Mutating a nanobody against a Saccharothrix HTH luxR-type protein

The target is an HTH luxR-type domain-containing protein from an unclassified Saccharothrix.

Target sequence, possibly a single domain of the protein: MIAETAGTGSHENAPEDAKSPALSQREEQVLRHVARGLTHGQIARILGISQHTVDTYIKRIRTKMTLGNKAELTRAALEYEAALT

Starting nanobody (VHH), numbered sequentially along the chain: QVQLQESGGGLVQAGGSLTLSCAVSGLTSRIFDMGWFRQAPGKEREFVAAIAYIGGNTYYTDSVKGRFTISRDNAKNTVFLQMNSLKPEDTAVYYCAASRRILGKYAYEEDLYDYWGQGTQVTVSS

This is the structural model for those sequences.
Amino acid sequence: MIAETAGTGSHENAPEDAKSPALSQREEQVLRHVARGLTHGQIARILGISQHTVDTYIKRIRTKMTLGNKAELTRAALEYEAALT
Amino acid sequence: QVQLQESGGGLVQAGGSLTLSCAVSGLTSRIFDMGWFRQAPGKEREFVAAIAYIGGNTYYTDSVKGRFTISRDNAKNTVFLQMNSLKPEDTAVYYCAASRRILGKYAYEEDLYDYWGQGTQVTVSS
Repeated sequence: MIAETAGTGSHENAPEDAKSPALSQREEQVLRHVARGLTHGQIARILGISQHTVDTYIKRIRTKMTLGNKAELTRAALEYEAALT
Repeated sequence: QVQLQESGGGLVQAGGSLTLSCAVSGLTSRIFDMGWFRQAPGKEREFVAAIAYIGGNTYYTDSVKGRFTISRDNAKNTVFLQMNSLKPEDTAVYYCAASRRILGKYAYEEDLYDYWGQGTQVTVSS
């Protein structure tokens, strides 16, 4: 029996763009910080959110962009950063 | 703004091949995902294929897998749809579309695309 309460912190932890299938502005911000080589804890401090929330954004990014591992995530982050310049 | 222009449509016999092109012009710096949709007479527009600029992943509707290939040139100004083993049911107006957002695996959602071409007719005769 799984008693995990998945929805208890939904509005404050990873809000608004959770329902949108496209990459959100917050998810793009997280992706840029990944390109800078920051740890999840460092990203959390910069954005003023919990590390669990950053982990949630990273999972959403990986799912939305079909990135199977950390190396693919890092490459995508670097490509995104390069596309902005 | 951004303009999309399809080309390469026409009449082809069943079993034949066509290559569609979509030229992107204007302010293109934040065009991330591009795709092809099609609308057959009397039907709603449906997703065909998409390609992500970031990561290069491609996505296809089931009915075209193994027959159609989406690709992009290195300059990201042109997207192609290579259509092989064409069937009469592939007859449709084909539309190119582009998004300013990274859509990823949700690139099948037409409501997420910001820019649309005028369409090019593909007719596959028996």

All structures and outcomes here are computed predictions, and none has been tested experimentally.

Design 1. The starting nanobody is the first working design, and it receives p.Arg30Ile/p.Arg101Asn/p.Lys105Asp. Predicted binding is reduced. The mutations remove positive charge from CDR1 and CDR3 and add an acid to CDR3. Neither this variant nor the starting nanobody can be placed reliably on the target, so contacts cannot explain the loss.

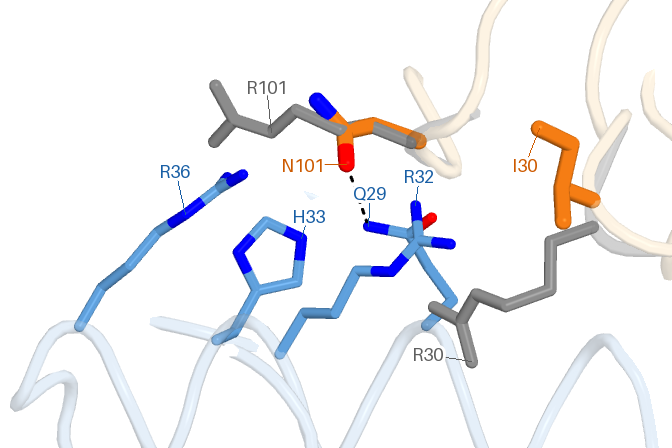
Mutations p.Arg30Ile/p.Arg101Asn near target Gln29, Arg32, His33 and Arg36, with the old binder overlaid on the new pose, old side chains gray, new ones orange and target residues blue. Each close-up shows one of several predicted models, with close polar atoms joined by dashes; some don't hold up in repeat predictions, and the text doesn't count them.

Design 2. With p.Asn57Lys/p.Ile102Leu/p.Lys105Arg, predicted affinity falls. CDR2 gains a positive charge, while CDR3 has conservative swaps of one aliphatic and one basic side chain. The binding geometry is still uncertain, and the effects of the three mutations cannot be separated.

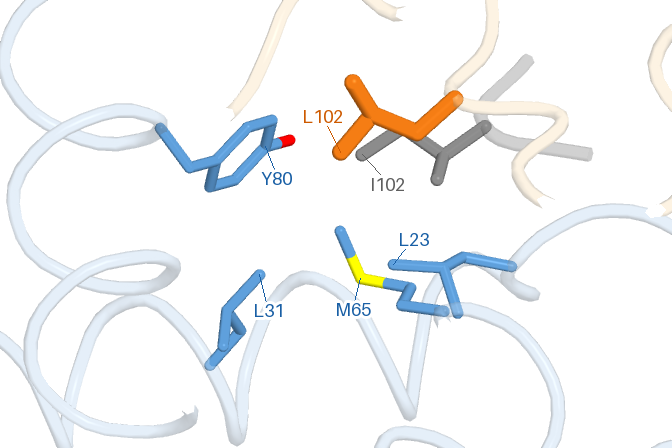
Mutation p.Ile102Leu with target Leu23, Leu31, Met65 and Tyr80.

Design 3. The combination p.Ser29Val/p.Ile102Phe/p.Gly104Trp is expected to hurt binding. It makes CDR1 more hydrophobic and puts two aromatic rings into CDR3, one replacing a flexible glycine. Bulk is useful only where there is room for it, and no dependable pose shows whether there is.

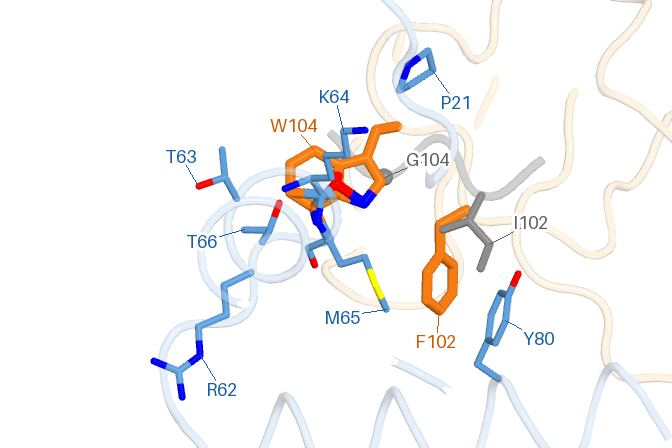
Mutations p.Ile102Phe/p.Gly104Trp with target Pro21, Arg62 to Thr66 and Tyr80.

Design 4. After p.Ile54Val in CDR2, predicted binding is essentially unchanged. Valine is one carbon smaller than isoleucine but keeps the branch next to the backbone. The pose remains unresolved, and the working design keeps Ile54.

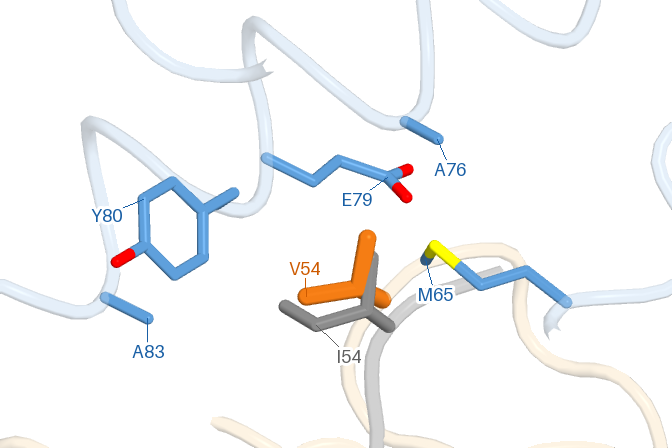
Mutation p.Ile54Val with target Met65, Ala76, Glu79, Tyr80 and Ala83.

Design 5. Introducing p.Ser29Gly/p.Arg30Ile/p.Gly55Arg is predicted to diminish binding. CDR1 loses a hydroxyl and a charge, and a CDR2 glycine becomes a long basic residue. Losing the binder's Arg30 is common to this design and design 1, but both carry other mutations and neither has a trustworthy interface.

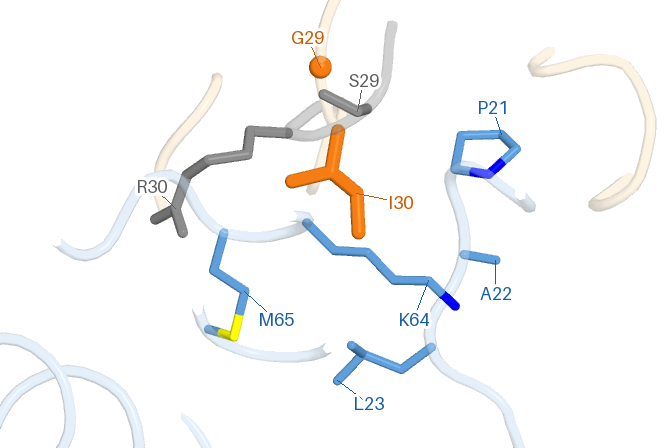
Mutations p.Ser29Gly/p.Arg30Ile near target Pro21 to Leu23, Lys64 and Met65, with the old binder overlaid on the new pose.

Design 6. Under p.Ile54Leu/p.Leu103Arg/p.Lys105Ile, predicted affinity falls. The CDR2 mutation moves a side-chain branch, and the CDR3 pair effectively shifts a positive charge from position 105 to 103. No reliable contacts emerge to show which change matters.

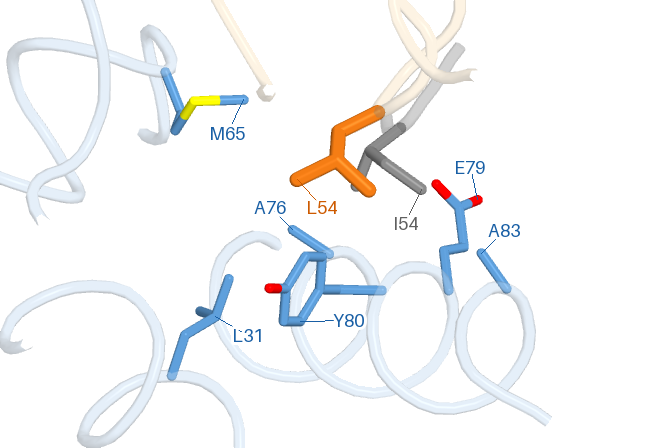
Mutation p.Ile54Leu with target Leu31, Met65, Ala76, Glu79, Tyr80 and Ala83.

Design 7. The single mutation p.Ile54Tyr is expected to hurt binding. A large ring with a polar hydroxyl replaces a compact aliphatic group in CDR2. Since valine is tolerated, size or shape may be the problem, although the pose is too uncertain to confirm this.

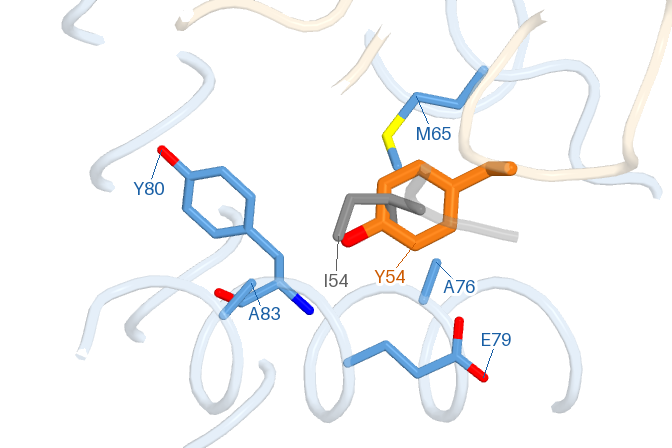
Mutation p.Ile54Tyr with target Met65, Ala76, Glu79, Tyr80 and Ala83.

Design 8. With p.Ser29Asp/p.Lys105Tyr/p.Tyr106Phe, predicted binding is reduced. CDR1 gains an acid, while CDR3 trades a lysine for a ring and loses the neighboring hydroxyl. The binder becomes more negative, but without a settled pose the cause stays open.

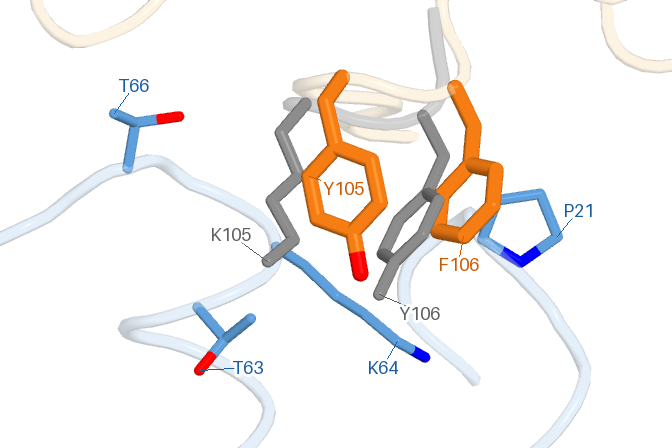
Mutations p.Lys105Tyr/p.Tyr106Phe with target Pro21, Thr63, Lys64 and Thr66.

Design 9. On its own, p.Ile54Leu is predicted to diminish binding. Leucine matches isoleucine in size but branches one carbon farther out. There is again no firm pose, yet the valine, tyrosine and leucine results together suggest that this CDR2 position prefers a beta-branched side chain.

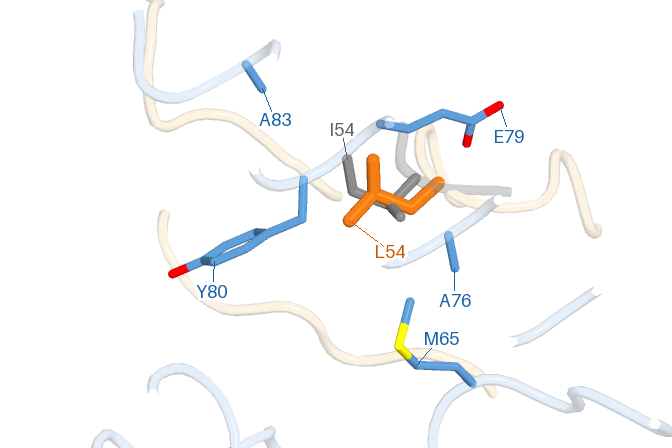
Mutation p.Ile54Leu with target Met65, Ala76, Glu79, Tyr80 and Ala83.

Design 10. When CDR3 receives p.Lys105Glu/p.Tyr106Phe/p.Leu112Val, predicted affinity falls. One charge is reversed and two side chains are trimmed, with no dependable interface to interpret. Every replacement of the binder's Lys105 so far belongs to a less favorable design, though always alongside other mutations. The starting nanobody is still the working design.

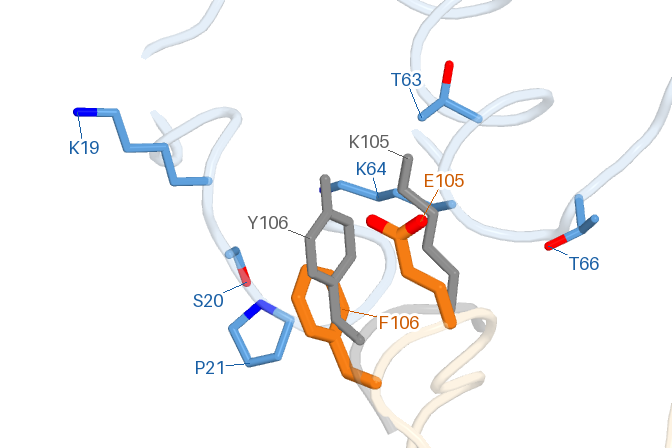
Mutations p.Lys105Glu/p.Tyr106Phe with target Lys19 to Pro21, Thr63, Lys64 and Thr66.

Design 11. With p.Glu109Arg in CDR3, predicted binding is improved. The nanobody now adopts a credible pose, in which Arg109 only grazes Pro21 in a target loop. So light a contact hardly explains the gain. The charge reversal may instead alter the conformation of CDR3 or its electrostatic fit to the target. This becomes the working design.

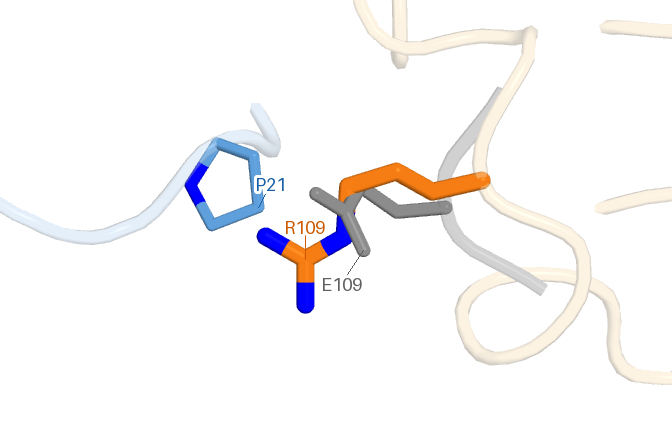
Mutation p.Glu109Arg with target Pro21.

Design 12. Adding p.Asn57Lys/p.Ile102Leu/p.Ala107Gly is predicted to boost binding greatly. In CDR2, Asn57 hydrogen-bonds to the backbone of target Met65 and Thr66. Lys57 instead lies against Thr66 and forms a salt bridge with target Glu72, a pairing that suits its long chain and charged tip. In CDR3, Leu102 does what isoleucine did, making a backbone-to-backbone hydrogen bond with target Leu23 and packing against Leu23, Met65 and Tyr80. Neither alanine nor glycine at binder position 107 holds a steady contact.

Elsewhere, binder Tyr53 and Lys105 gain packing against target Ala83 and Lys64, respectively, while binder Phe32 leaves target Tyr80. The salt bridge is a plausible contributor, but no mutation is isolated. Two of them also appear in design 2, so their value may depend on the surrounding sequence. All three join the working design.

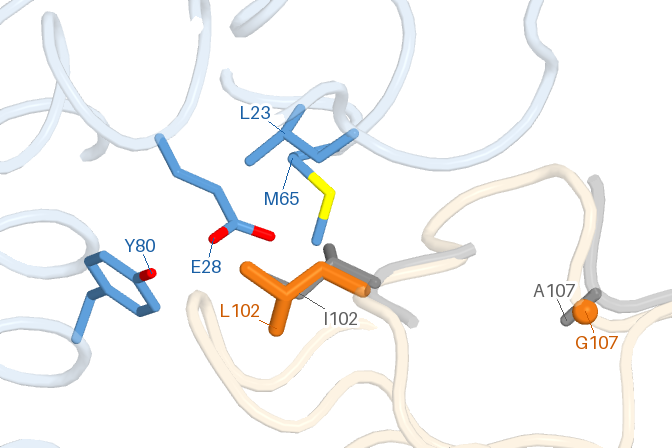
Mutations p.Ile102Leu/p.Ala107Gly with target Leu23, Glu28, Met65 and Tyr80.

Design 13. With p.Gly55Phe/p.Leu102Ile/p.Gly104Pro, predicted affinity falls sharply. In the working design, the backbone of CDR2 Gly55 hydrogen-bonds to target Glu79, and CDR3 Gly104 brushes target Lys64 and Met65. The variant has no reliable pose at all. Isoleucine at 102 has already made the same contacts as leucine, so suspicion falls more on the glycine replacements: phenylalanine needs space, and proline restricts the backbone.

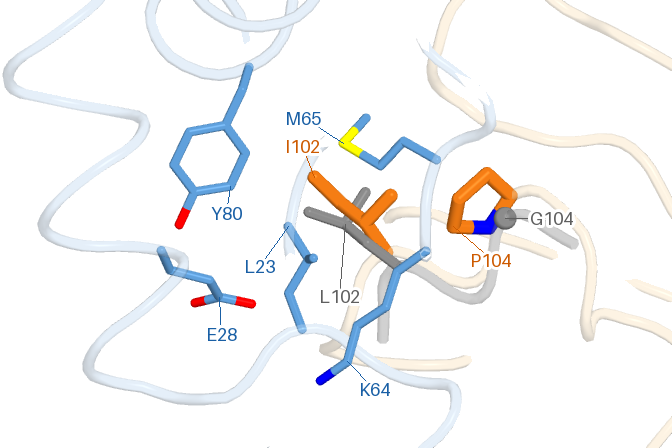
Mutations p.Leu102Ile/p.Gly104Pro with target Leu23, Glu28, Lys64, Met65 and Tyr80.

Design 14. The CDR3 mutation p.Leu103Phe is expected to help binding substantially. Leu103 only skims target Pro21, Ala22, Lys64 and Met65, whereas Phe103 packs against Ala22. A broad, rigid ring may cover this small loop residue better than leucine can, turning glancing contacts into a firm one. The working design takes on Phe103.

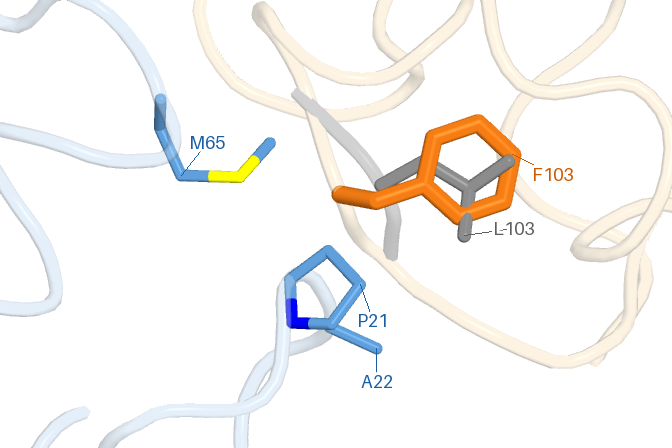
Mutation p.Leu103Phe with target Pro21, Ala22 and Met65.

Design 15. With p.Gly55Phe alone, predicted binding is greatly reduced. The ring packs against target Leu67, Glu72, Arg75 and Ala76, but the backbone hydrogen bond from this CDR2 position to target Glu79 disappears. Binder Lys57 and Tyr59 stop packing on target Thr66, and binder Lys105 comes off target Thr63. A new hydrogen bond from Lys57 to the Thr66 backbone and packing of binder Arg109 on target Pro21 do not compensate. The ring probably shifts a loop that glycine allows to sit close, showing that added contacts can cost better ones. Gly55 stays.

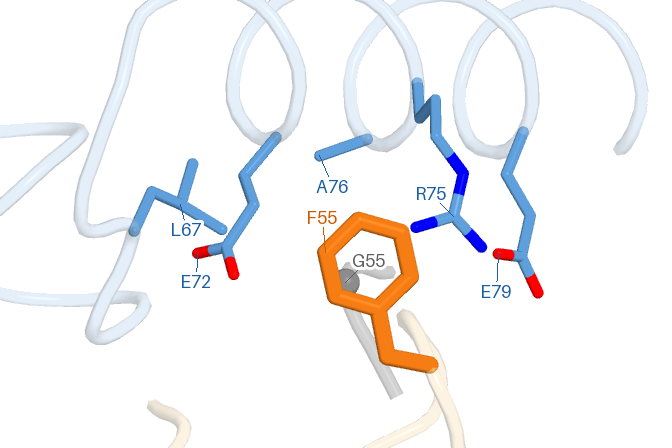
Mutation p.Gly55Phe with target Leu67, Glu72, Arg75, Ala76 and Glu79.

Design 16. The set p.Arg30His/p.Lys57Phe/p.Tyr106Phe is predicted to diminish binding severely. In the working design, CDR1 Arg30 pairs with target Glu28, CDR2 Lys57 pairs with target Glu72, and CDR3 Tyr106 rests on target Pro21. The variant can no longer be placed with confidence. Histidine is short and mostly neutral, and phenylalanine has no charge, so loss of the salt bridges is a likely cause, though the mutations are not separated.

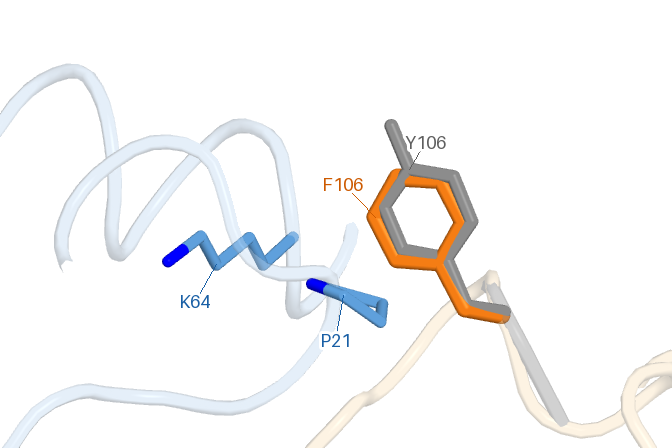
Mutation p.Tyr106Phe near target Pro21 and Lys64, with the variant overlaid on the earlier design's pose.

Design 17. With p.Arg30Tyr in CDR1, predicted affinity falls steeply. The salt bridge to target Glu28 is gone, and Tyr30 finds no lasting contact in its place. Binder Ile54 also loses its packing against target Glu79. Arginine's charge and reach appear to anchor this part of the interface, a reading consistent with the designs carrying isoleucine or histidine here. The working design keeps Arg30.

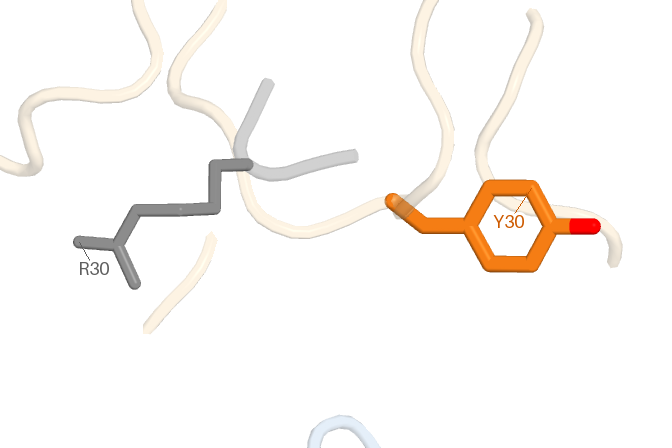
Mutation p.Arg30Tyr with the old binder overlaid on the new pose and no target residue near enough to draw.

The best overall is design 14, which carries p.Asn57Lys/p.Ile102Leu/p.Leu103Phe/p.Ala107Gly/p.Glu109Arg. Its predicted binding is greatly improved over the start, and its interface is modelled with confidence.

Final sequence: QVQLQESGGGLVQAGGSLTLSCAVSGLTSRIFDMGWFRQAPGKEREFVAAIAYIGGKTYYTDSVKGRFTISRDNAKNTVFLQMNSLKPEDTAVYYCAASRRLFGKYGYREDLYDYWGQGTQVTVSS

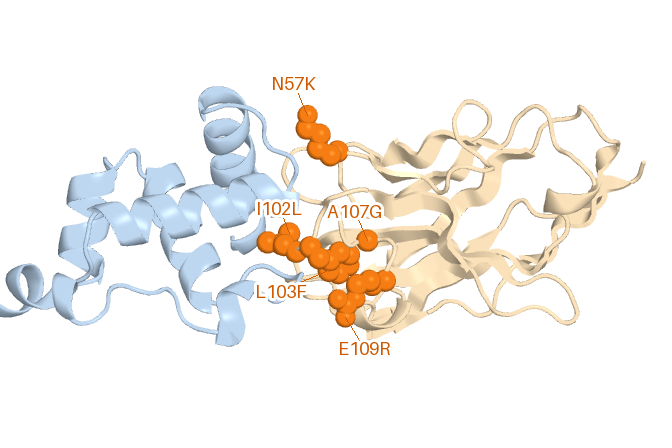
The whole final complex, with the target pale blue, the binder pale orange and side chains that differ from the start as orange spheres.

The predictions favor a binder that combines hydrophobic packing around target Met65 and Tyr80 with basic residues facing the nearby glutamates. Binder Ile54 covers Met65, Ala76, Glu79 and Tyr80 and seems to need a compact, beta-branched side chain. Aliphatic Leu102 covers Leu23, Met65 and Tyr80, while Tyr53 rests on Ala83. Binder Arg30, Lys57 and framework Lys76 form salt bridges with target Glu28, Glu72 and Glu79, respectively, with the clearest evidence for Arg30.

The target's Pro21 and Ala22 offer a nonpolar loop surface, met by binder Tyr106 and Leu112 at the proline and by Arg101 and Phe103 at the alanine. An aromatic ring is favored over leucine at 103, and arginine over glutamate at 109 despite little direct contact. Hydrogen bonds complete the modelled fit: the backbones of binder Gly55, Leu102 and Lys105 bond to target Glu79, Leu23 and Lys64, respectively, and binder Tyr59 bonds to target Thr66.

The predictions argue against removing the charge at binder position 30, adding bulk at 55, or placing leucine or tyrosine at 54. Replacing Lys57, Gly104, Lys105 or Tyr106 also looks risky, although that evidence comes only from combined mutations.